The target is the putative host cell surface-exposed lipoprotein Ltp-like HTH region domain-containing protein from Actinomycetes.

Target sequence: MGRPPPGDVHTLLDDIGAEESEADKVPIEWQNALTKADRYANRQHMSQARLYRQLTSDVGEGFTEEAAQYAIENVNADWNANALVKARNYQERQAMSVDRIYRQLTSEHGEGFTPEQAQYAIDNL

Starting minibinder sequence: EPEFTEKEYEEFFLKFMTLVFDAENQRDFEKVRKFYERIRDKMPPEFQAIMLDEFEELEEKFEQ

In silico complex, binder last:
């Protein structure tokens, strides 16, 4: 029994499993950006757009755009779940109407979730 | 009337969120509280709602 044909998912998984070499190491700045992204996304429930701005801003975390892009692409986050957490807090702690919550979730000057993520949140209050 | 530009409001917000992220003890929390109290009423309403949510959660963690 040989290796699966090149170019399919099983071949990539087999190679990944065999590659615990230093060639797979990620620059420390990119690793640090990902570590911070995880906390912002999963403890503070940020949207992806807010997270990017937080990671790259000189008054925020100050990572390079490359490091922040890596972090965004690799963070294990559920953006729908984040939107729902924020929506429930706005409803329960600030007594917002459902219409106001939707606007707060989607505004560029607010939470910055996508319309789809905000709708998911509203549907699951 | 507004004292700051939209960019300046964004920067105050990002700084606030960094302070919240970095808070590990009561002294850190007091820095967050002082900054929050200085700026909260000056911020646009959408930022105020986020900041209130974050501040109350942090307060529950550190206040007795």
């Amino acid at each position: 029994m040989g290796r699966p044909p090149p170019g399919d998912v099983h071949t990539l998984l087999d190679d990944i499993g065999a590659e615990e070499s230093e060639a797979d190491k990620v620059p420390i700045e990119w690793q640090n950006a990902l570590t911070k992204a995880d906390r912002y996304a999963n403890r503070q429930h940020m949207s992806q757009a807010r997270l990017y701005r937080q990671l790259t801003s000189d008054v925020g975390e100050g990572f390079t755009e490359e490091a922040a892009q890596y972090a965004i692409e690799n963070v294990n986050a559920d953006w729908n779940a984040n939107a729902l957490v924020k929506a429930r807090n706005y409803q329960e702690r600030q007594a917002m109407s459902v219409d106001r919550i939707y606007r707060q979730l989607t505004s560029e000057h607010g939470e910055g979730f996508t319309p789809e993520q905000a709708q998911y949140a509203i549907d699951n209050l | 009337e507004p004292e700051f530009t939209e960019k300046e409001y964004e920067e105050f917000f990002l700084k606030f969120m960094t302070l919240v992220f970095d808070a590990e003890n009561q002294r850190d929390f007091e820095k967050v509280r002082k900054f929050y109290e200085r700026i909260r009423d000056k911020m646009p309403p959408e930022f105020q709602a986020i900041m209130l949510d974050e501040f109350e959660e942090l307060e529950e963690k550190f206040e007795q």

All structures and outcomes here are computed, not measured, and come from assessing predicted binding interfaces.

Does the binder swap E46K weaken or strengthen association with the target?

Prediction: It does neither. In the binder's third helix, E46 touches target Q104 and H109 and hydrogen-bonds to target S107. Lysine keeps a backbone hydrogen bond to Q104, rests against S107 and bonds to the backbone of target E108, while binder M17 loses contact with target M46. Gains and losses may cancel, and the starting design remains the running best.

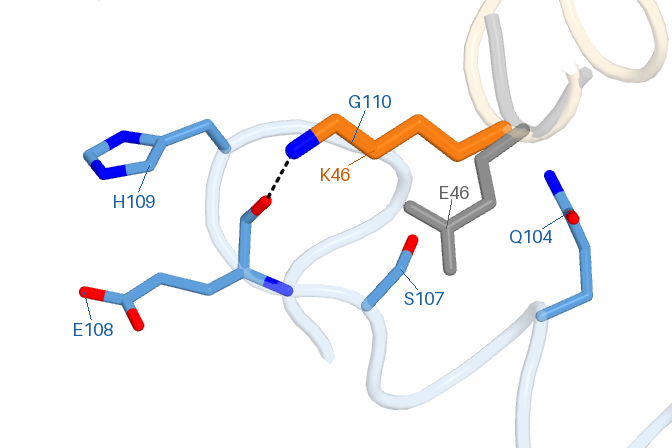
E46K, with the old side chain in gray, the new one in orange, and target residues including Q104, S107 and E108 in blue. Only one of the repeated predictions is pictured each time, with dashes for its possible hydrogen bonds; the text counts only contacts that most of the models share.

Predict the effect of E46H on complex formation.

Prediction: Complex formation is disfavored, and the swap is dropped. Histidine still meets target Q104 and S107, but gives up the S107 hydrogen bond and the contact with target H109. Unlike lysine, it finds no replacement bond, which may explain the decline despite a new salt bridge between binder E57 and target R93.

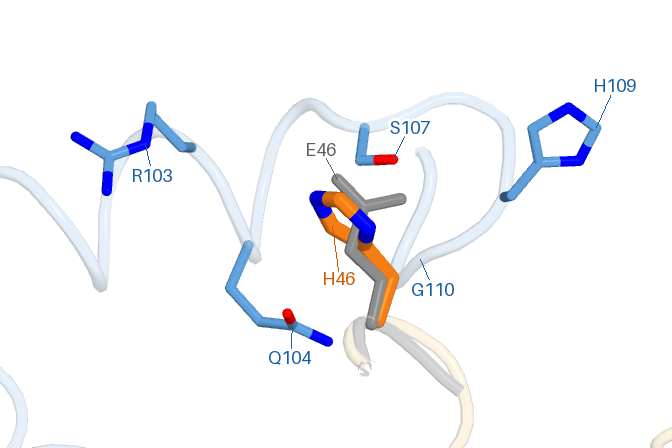
E46H beside target Q104, S107 and H109.

Which better describes the mutant with T18K and L52K: a stronger binder than the running best, or a weaker one?

Prediction: A stronger binder. In the first helix, position 18 trades a hydrogen bond to target Q54 for contact with target G60 and a salt bridge to target E61. Reaching that acidic loop residue plausibly outweighs repulsion from the target's nearby K36. In the third helix, K52 lies against target Q94 as leucine did, while binder E54 and E57 gain hydrogen bonds to target Q44 and N89, respectively. Neither swap can take sole credit, and both are carried forward.

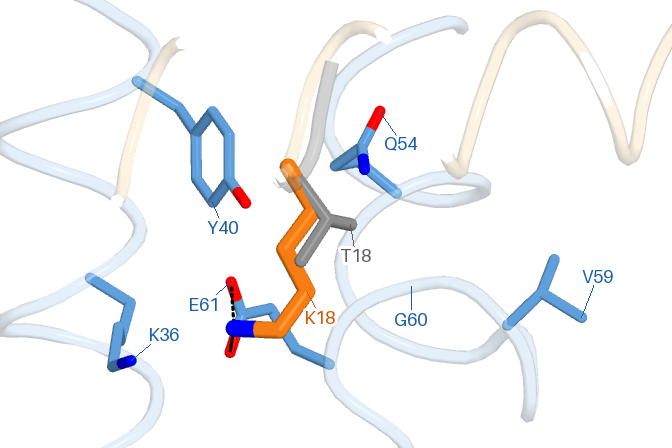
T18K among target K36, Q54, G60 and E61.

Tighter or looser binding after E46P?

Prediction: Neither, really. Proline preserves the backbone bond to target Q104 and the contact with target H109, although packing against Q104 and the bond from binder E54 to target Q44 disappear. Proline often fits near the start of a helix, which may help here. The running best keeps E46.

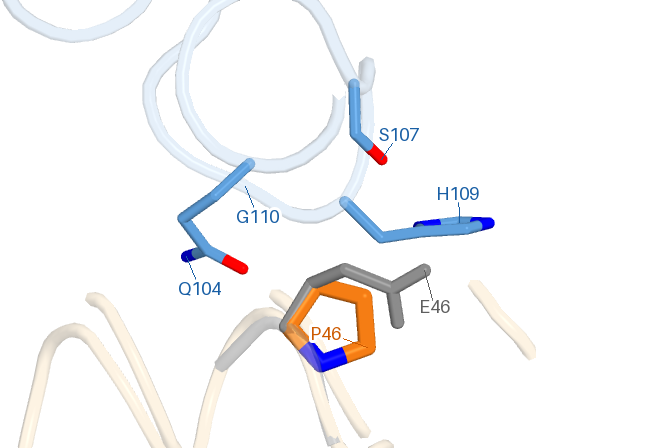
E46P near target Q104 and H109.

Does combining L14N with F21W weaken or strengthen association?

Prediction: It weakens it greatly, and both first-helix swaps are discarded. Binder L14 sits against target Q54 and V59; asparagine leaves V59 and hydrogen-bonds to target S57. Tryptophan meets target K36, R39 and Y40 just as F21 did, while binder E54 loses its hold on target Q44. The cost could come from lost hydrophobic packing at 14, added bulk at 21, or both.

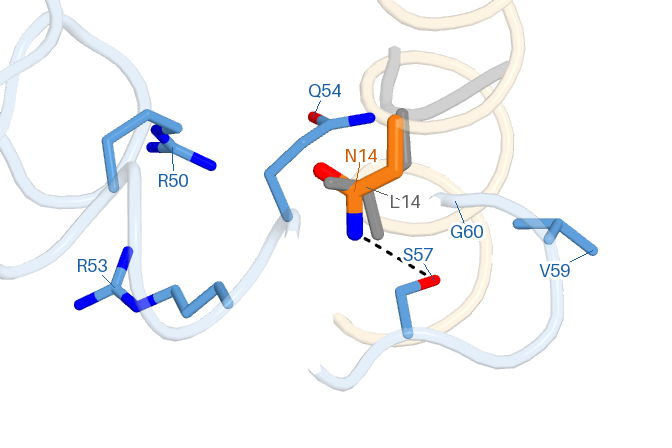
L14N with target Q54, S57 and V59.

What does E60H do to complex formation?

Prediction: It leaves it about the same, so E60 stays. This third-helix glutamate forms a salt bridge with target R93, whereas histidine makes no lasting contact. Binder D53 turns from target N89 to pair with R93, which may cover the loss.

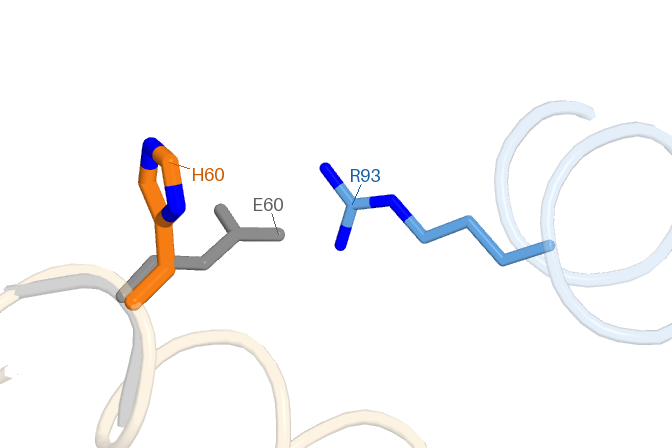
E60H and target R93.

Is the mutant with E11I and A49M a stronger binder than the running best, or a weaker one?

Prediction: A weaker one, and neither swap is kept. In the first helix, isoleucine touches target V59 as glutamate did. In the third, methionine retains alanine's backbone bond to target Q94 and adds packing against target M96 and Q104. These contacts do not explain the decline.

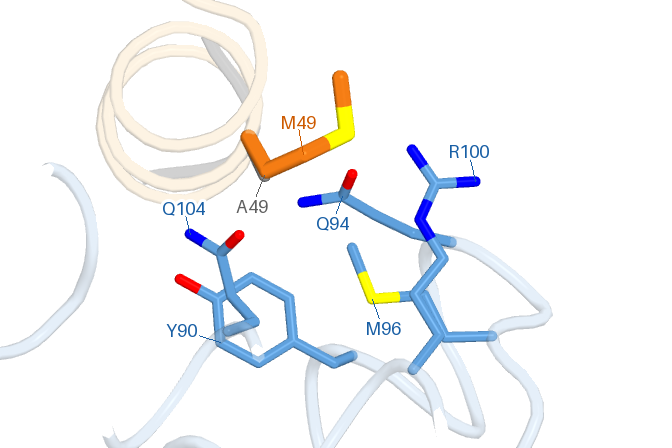
A49M near target Q94, M96 and Q104.

Tighter or looser binding after E56K?

Prediction: Neither to any clear degree. Reversing this third-helix charge removes a salt bridge to target R93, and lysine finds no stable partner. Binder D53 also shifts from target K86 and N89 to target Q94. The bridge from position 56 appears dispensable, but the running best is unchanged.

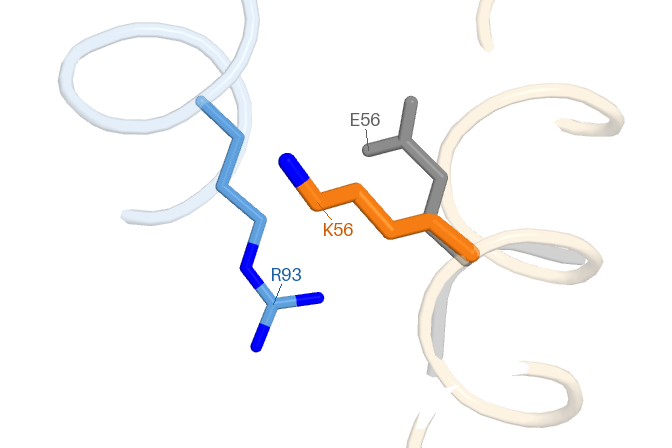
E56K beside target R93.

Does F13D weaken or strengthen association with the target?

Prediction: It does neither. The first-helix phenylalanine lies against target R50, and aspartate replaces that packing with a salt bridge. Binder E10 loses its own bridge to R50 as binder I50 gains contact with it. The arginine may simply be exchanging one acidic partner for another, and F13 is retained.

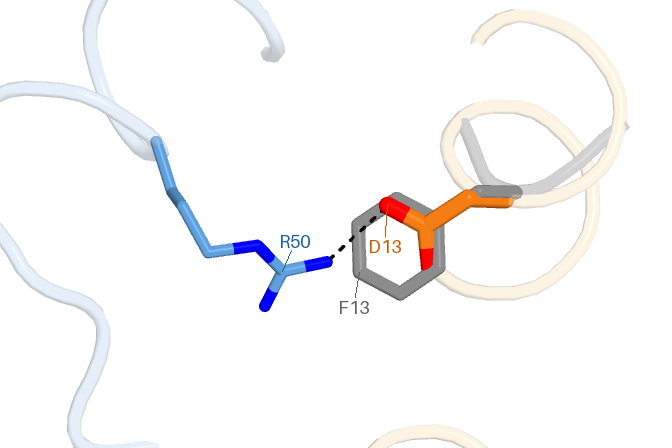
F13D next to target R50.

Predict the effect of E10Q together with F13G on complex formation.

Prediction: Complex formation is essentially unaffected, and the pair is set aside. The first helix loses E10's salt bridges to target R50 and R53 as well as F13's packing against R50, and neither replacement holds a contact. Among other shifts, binder I50 now meets R50 and binder P44 meets target H109. These may compensate, or the original contacts may contribute little.

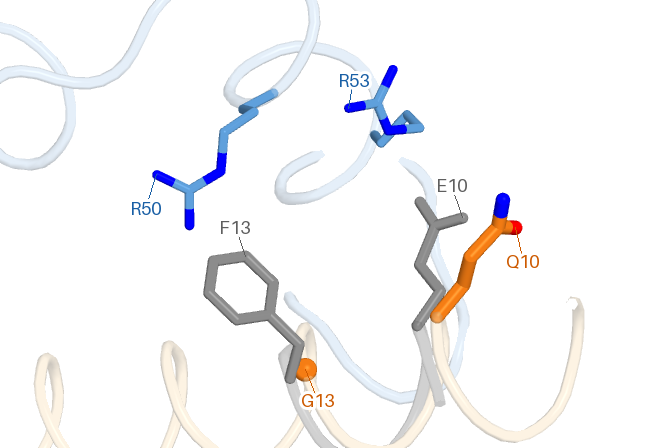
E10Q and F13G with target R50 and R53.

Which describes the mutant with M17F and E46N: stronger than the running best, or weaker?

Prediction: Weaker, so both swaps are dropped. In the first helix, phenylalanine still touches target M46 but lacks M17's backbone bond to target Q44. Asparagine at binder position 46 stays on target Q104 and bonds to target S107, but leaves target H109. Binder E10 also loses its bridge to target R50. Either swap could be responsible.

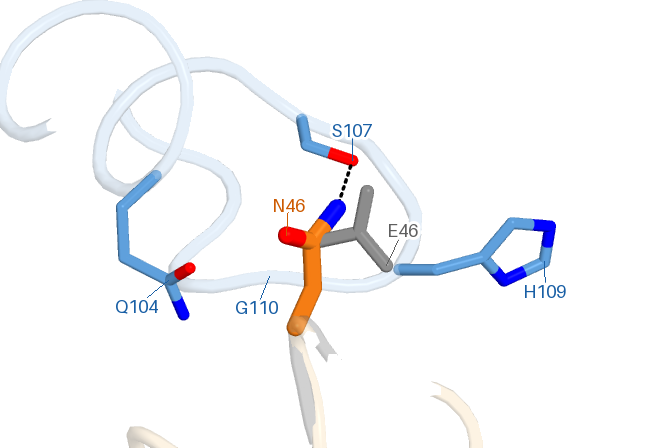
E46N among target Q104, S107 and H109.

Tighter or looser binding after E10Y and K18T?

Prediction: Much looser, and the running best stands. Tyrosine exchanges E10's salt bridges to target R50 and R53 for packing and a hydrogen bond with R53, and binder F13 loses R50. Threonine returns to target Q54, abandoning target G60 and E61. Since E10's bridges were lost earlier without harm, suspicion falls on removing K18, though the bulky tyrosine may carry its own cost.

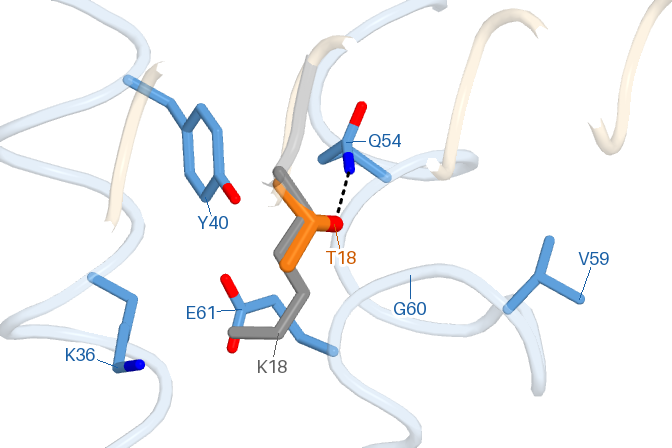
K18T with target Q54, G60 and E61.

Does E57D weaken or strengthen association?

Prediction: It does neither, and E57 remains. The shorter acid in the third helix trades a hydrogen bond to target N89 for a salt bridge to target R93. Binder D53 also pairs with R93, while binder E54 loses its bond to target Q44. Extra acidic partners for this arginine seem to add little.

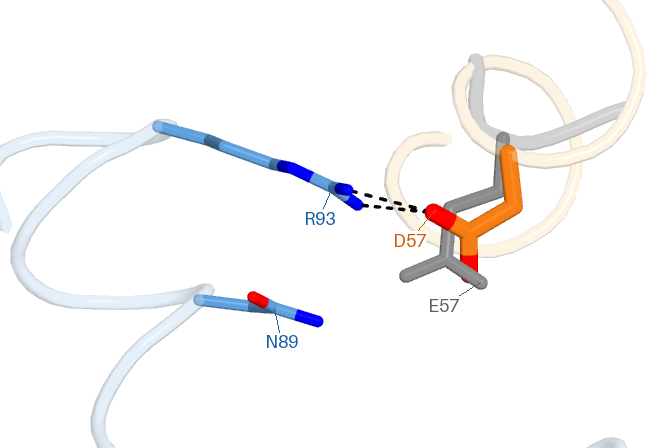
E57D near target N89 and R93.

How do M17L and E46P together affect complex formation?

Prediction: They disfavor it, and neither is adopted. Leucine touches target M46 and Q54 but loses methionine's backbone bond to target Q44. Proline again keeps target H109 and the backbone bond to target Q104. Because E46P alone was neutral in this same design, M17L is the likely cause, by itself or in combination. Methionine's flexible, unbranched chain may fit here better than leucine or phenylalanine.

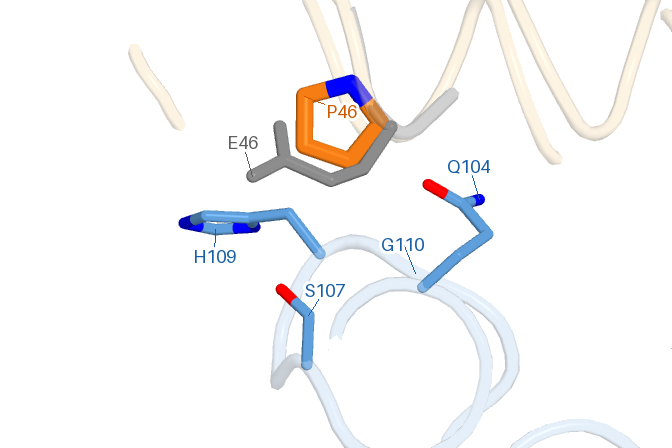
E46P beside target Q104, S107 and H109.

Is the E6S mutant a stronger binder than the running best, or a weaker one?

Prediction: Neither; it binds about equally. E6, early in the first helix, touches target H109, while the shorter serine has no persistent contact. Nothing else shifts, suggesting that this contact matters little. The swap is not carried forward.

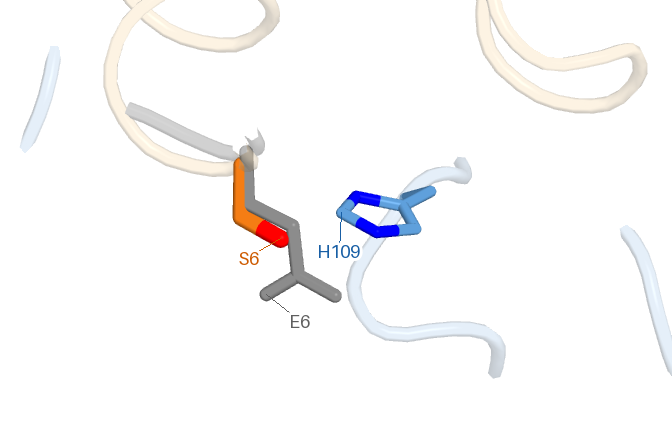
E6S and target H109.

Tighter or looser binding after F21S?

Prediction: Tighter, and this mutant becomes the running best. The first-helix phenylalanine lay against target K36, R39 and Y40, of which serine touches only Y40. However, binder D22 gains a salt bridge to K36 and binder V20 meets target Q44. Binder K18 leaves target G60 but keeps its bridge to target E61. Removing a large nonpolar ring from this charged patch may let its neighbors settle into better interactions.

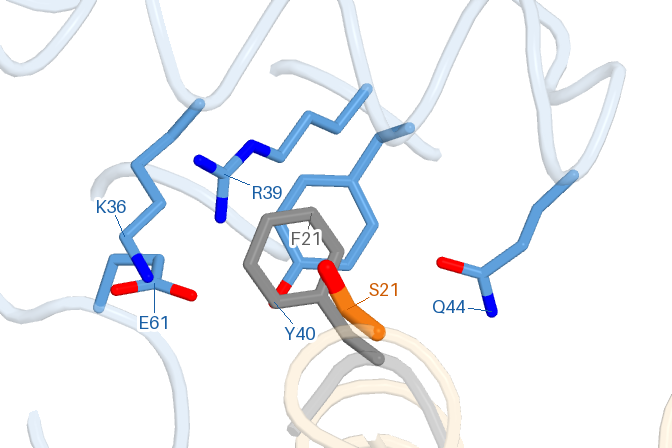
F21S among target K36, R39, Y40 and Q44.

Does pairing F13L with K18R weaken or strengthen association?

Prediction: It does neither, so F13 and K18 stay. Leucine only grazes target R50, where phenylalanine made fuller contact. Arginine gives up the salt bridge to target E61, instead lying against target G60 and hydrogen-bonding to the backbone of target V59 and G60. A long basic side chain may have more than one way to engage this loop.

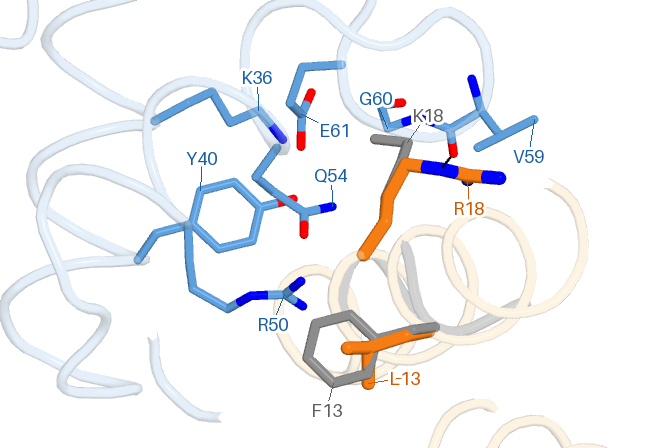
K18R and F13L with target R50, V59, G60 and E61.

Predict the effect of E56Y on complex formation.

Prediction: Complex formation is about the same, and the swap is not kept. In this design E56 only brushes target R93. Tyrosine rests against the arginine, as aromatic rings often do, but binder E60 loses its salt bridge to it. One interaction may merely replace the other.

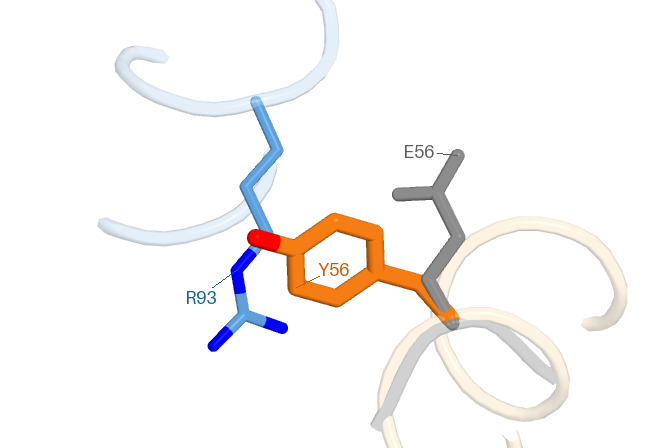
E56Y next to target R93.

The best design overall carries T18K, F21S and L52K, and is predicted to bind far better than the starting design.

Final sequence: EPEFTEKEYEEFFLKFMKLVSDAENQRDFEKVRKFYERIRDKMPPEFQAIMKDEFEELEEKFEQ

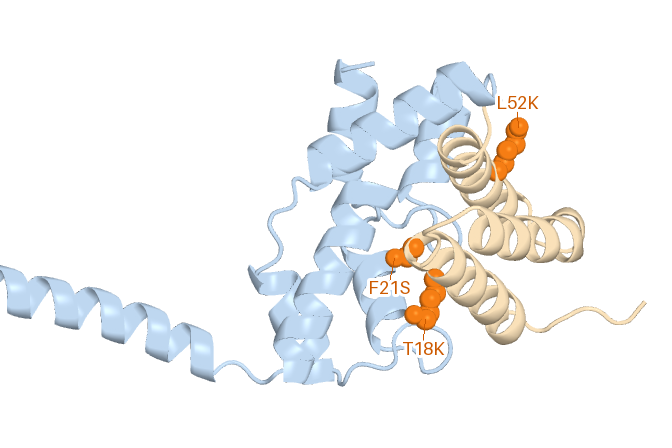
The whole final complex, with the target in pale blue, the binder in pale orange, and the side chains changed by T18K, F21S and L52K as orange spheres.

The predictions favor a binder that meets this target with its first and third helices. On the first, they favor a small polar residue at 21, with D22 free to pair with target K36, and probably a long basic residue at 18, facing the target loop from V59 to E61. Leucine at 14, against target Q54, and methionine at 17, against target Q44 and M46, look worth preserving. The evidence for positions 14, 17 and 18 comes from paired swaps.

On the third helix, the favored design has F47 against target R50 and H109, I50 against target G110 and E111, and the acids D53 and E54 paired with target K86, though none of these was varied. Binder K52 rests on target Q94, with its own contribution unresolved. Position 46 accepts glutamate, lysine or proline, but fares worse with histidine. Changes at binder positions 6 and 13, or at 56, 57 and 60 around target R93, make little predicted difference.

The predictions argue most against combining a polar residue at 14 with more bulk at 21, and against tyrosine at 10 with threonine at 18. They also disfavor the hydrophobic pair E11I and A49M, so added packing alone is a poor guide on this largely polar surface.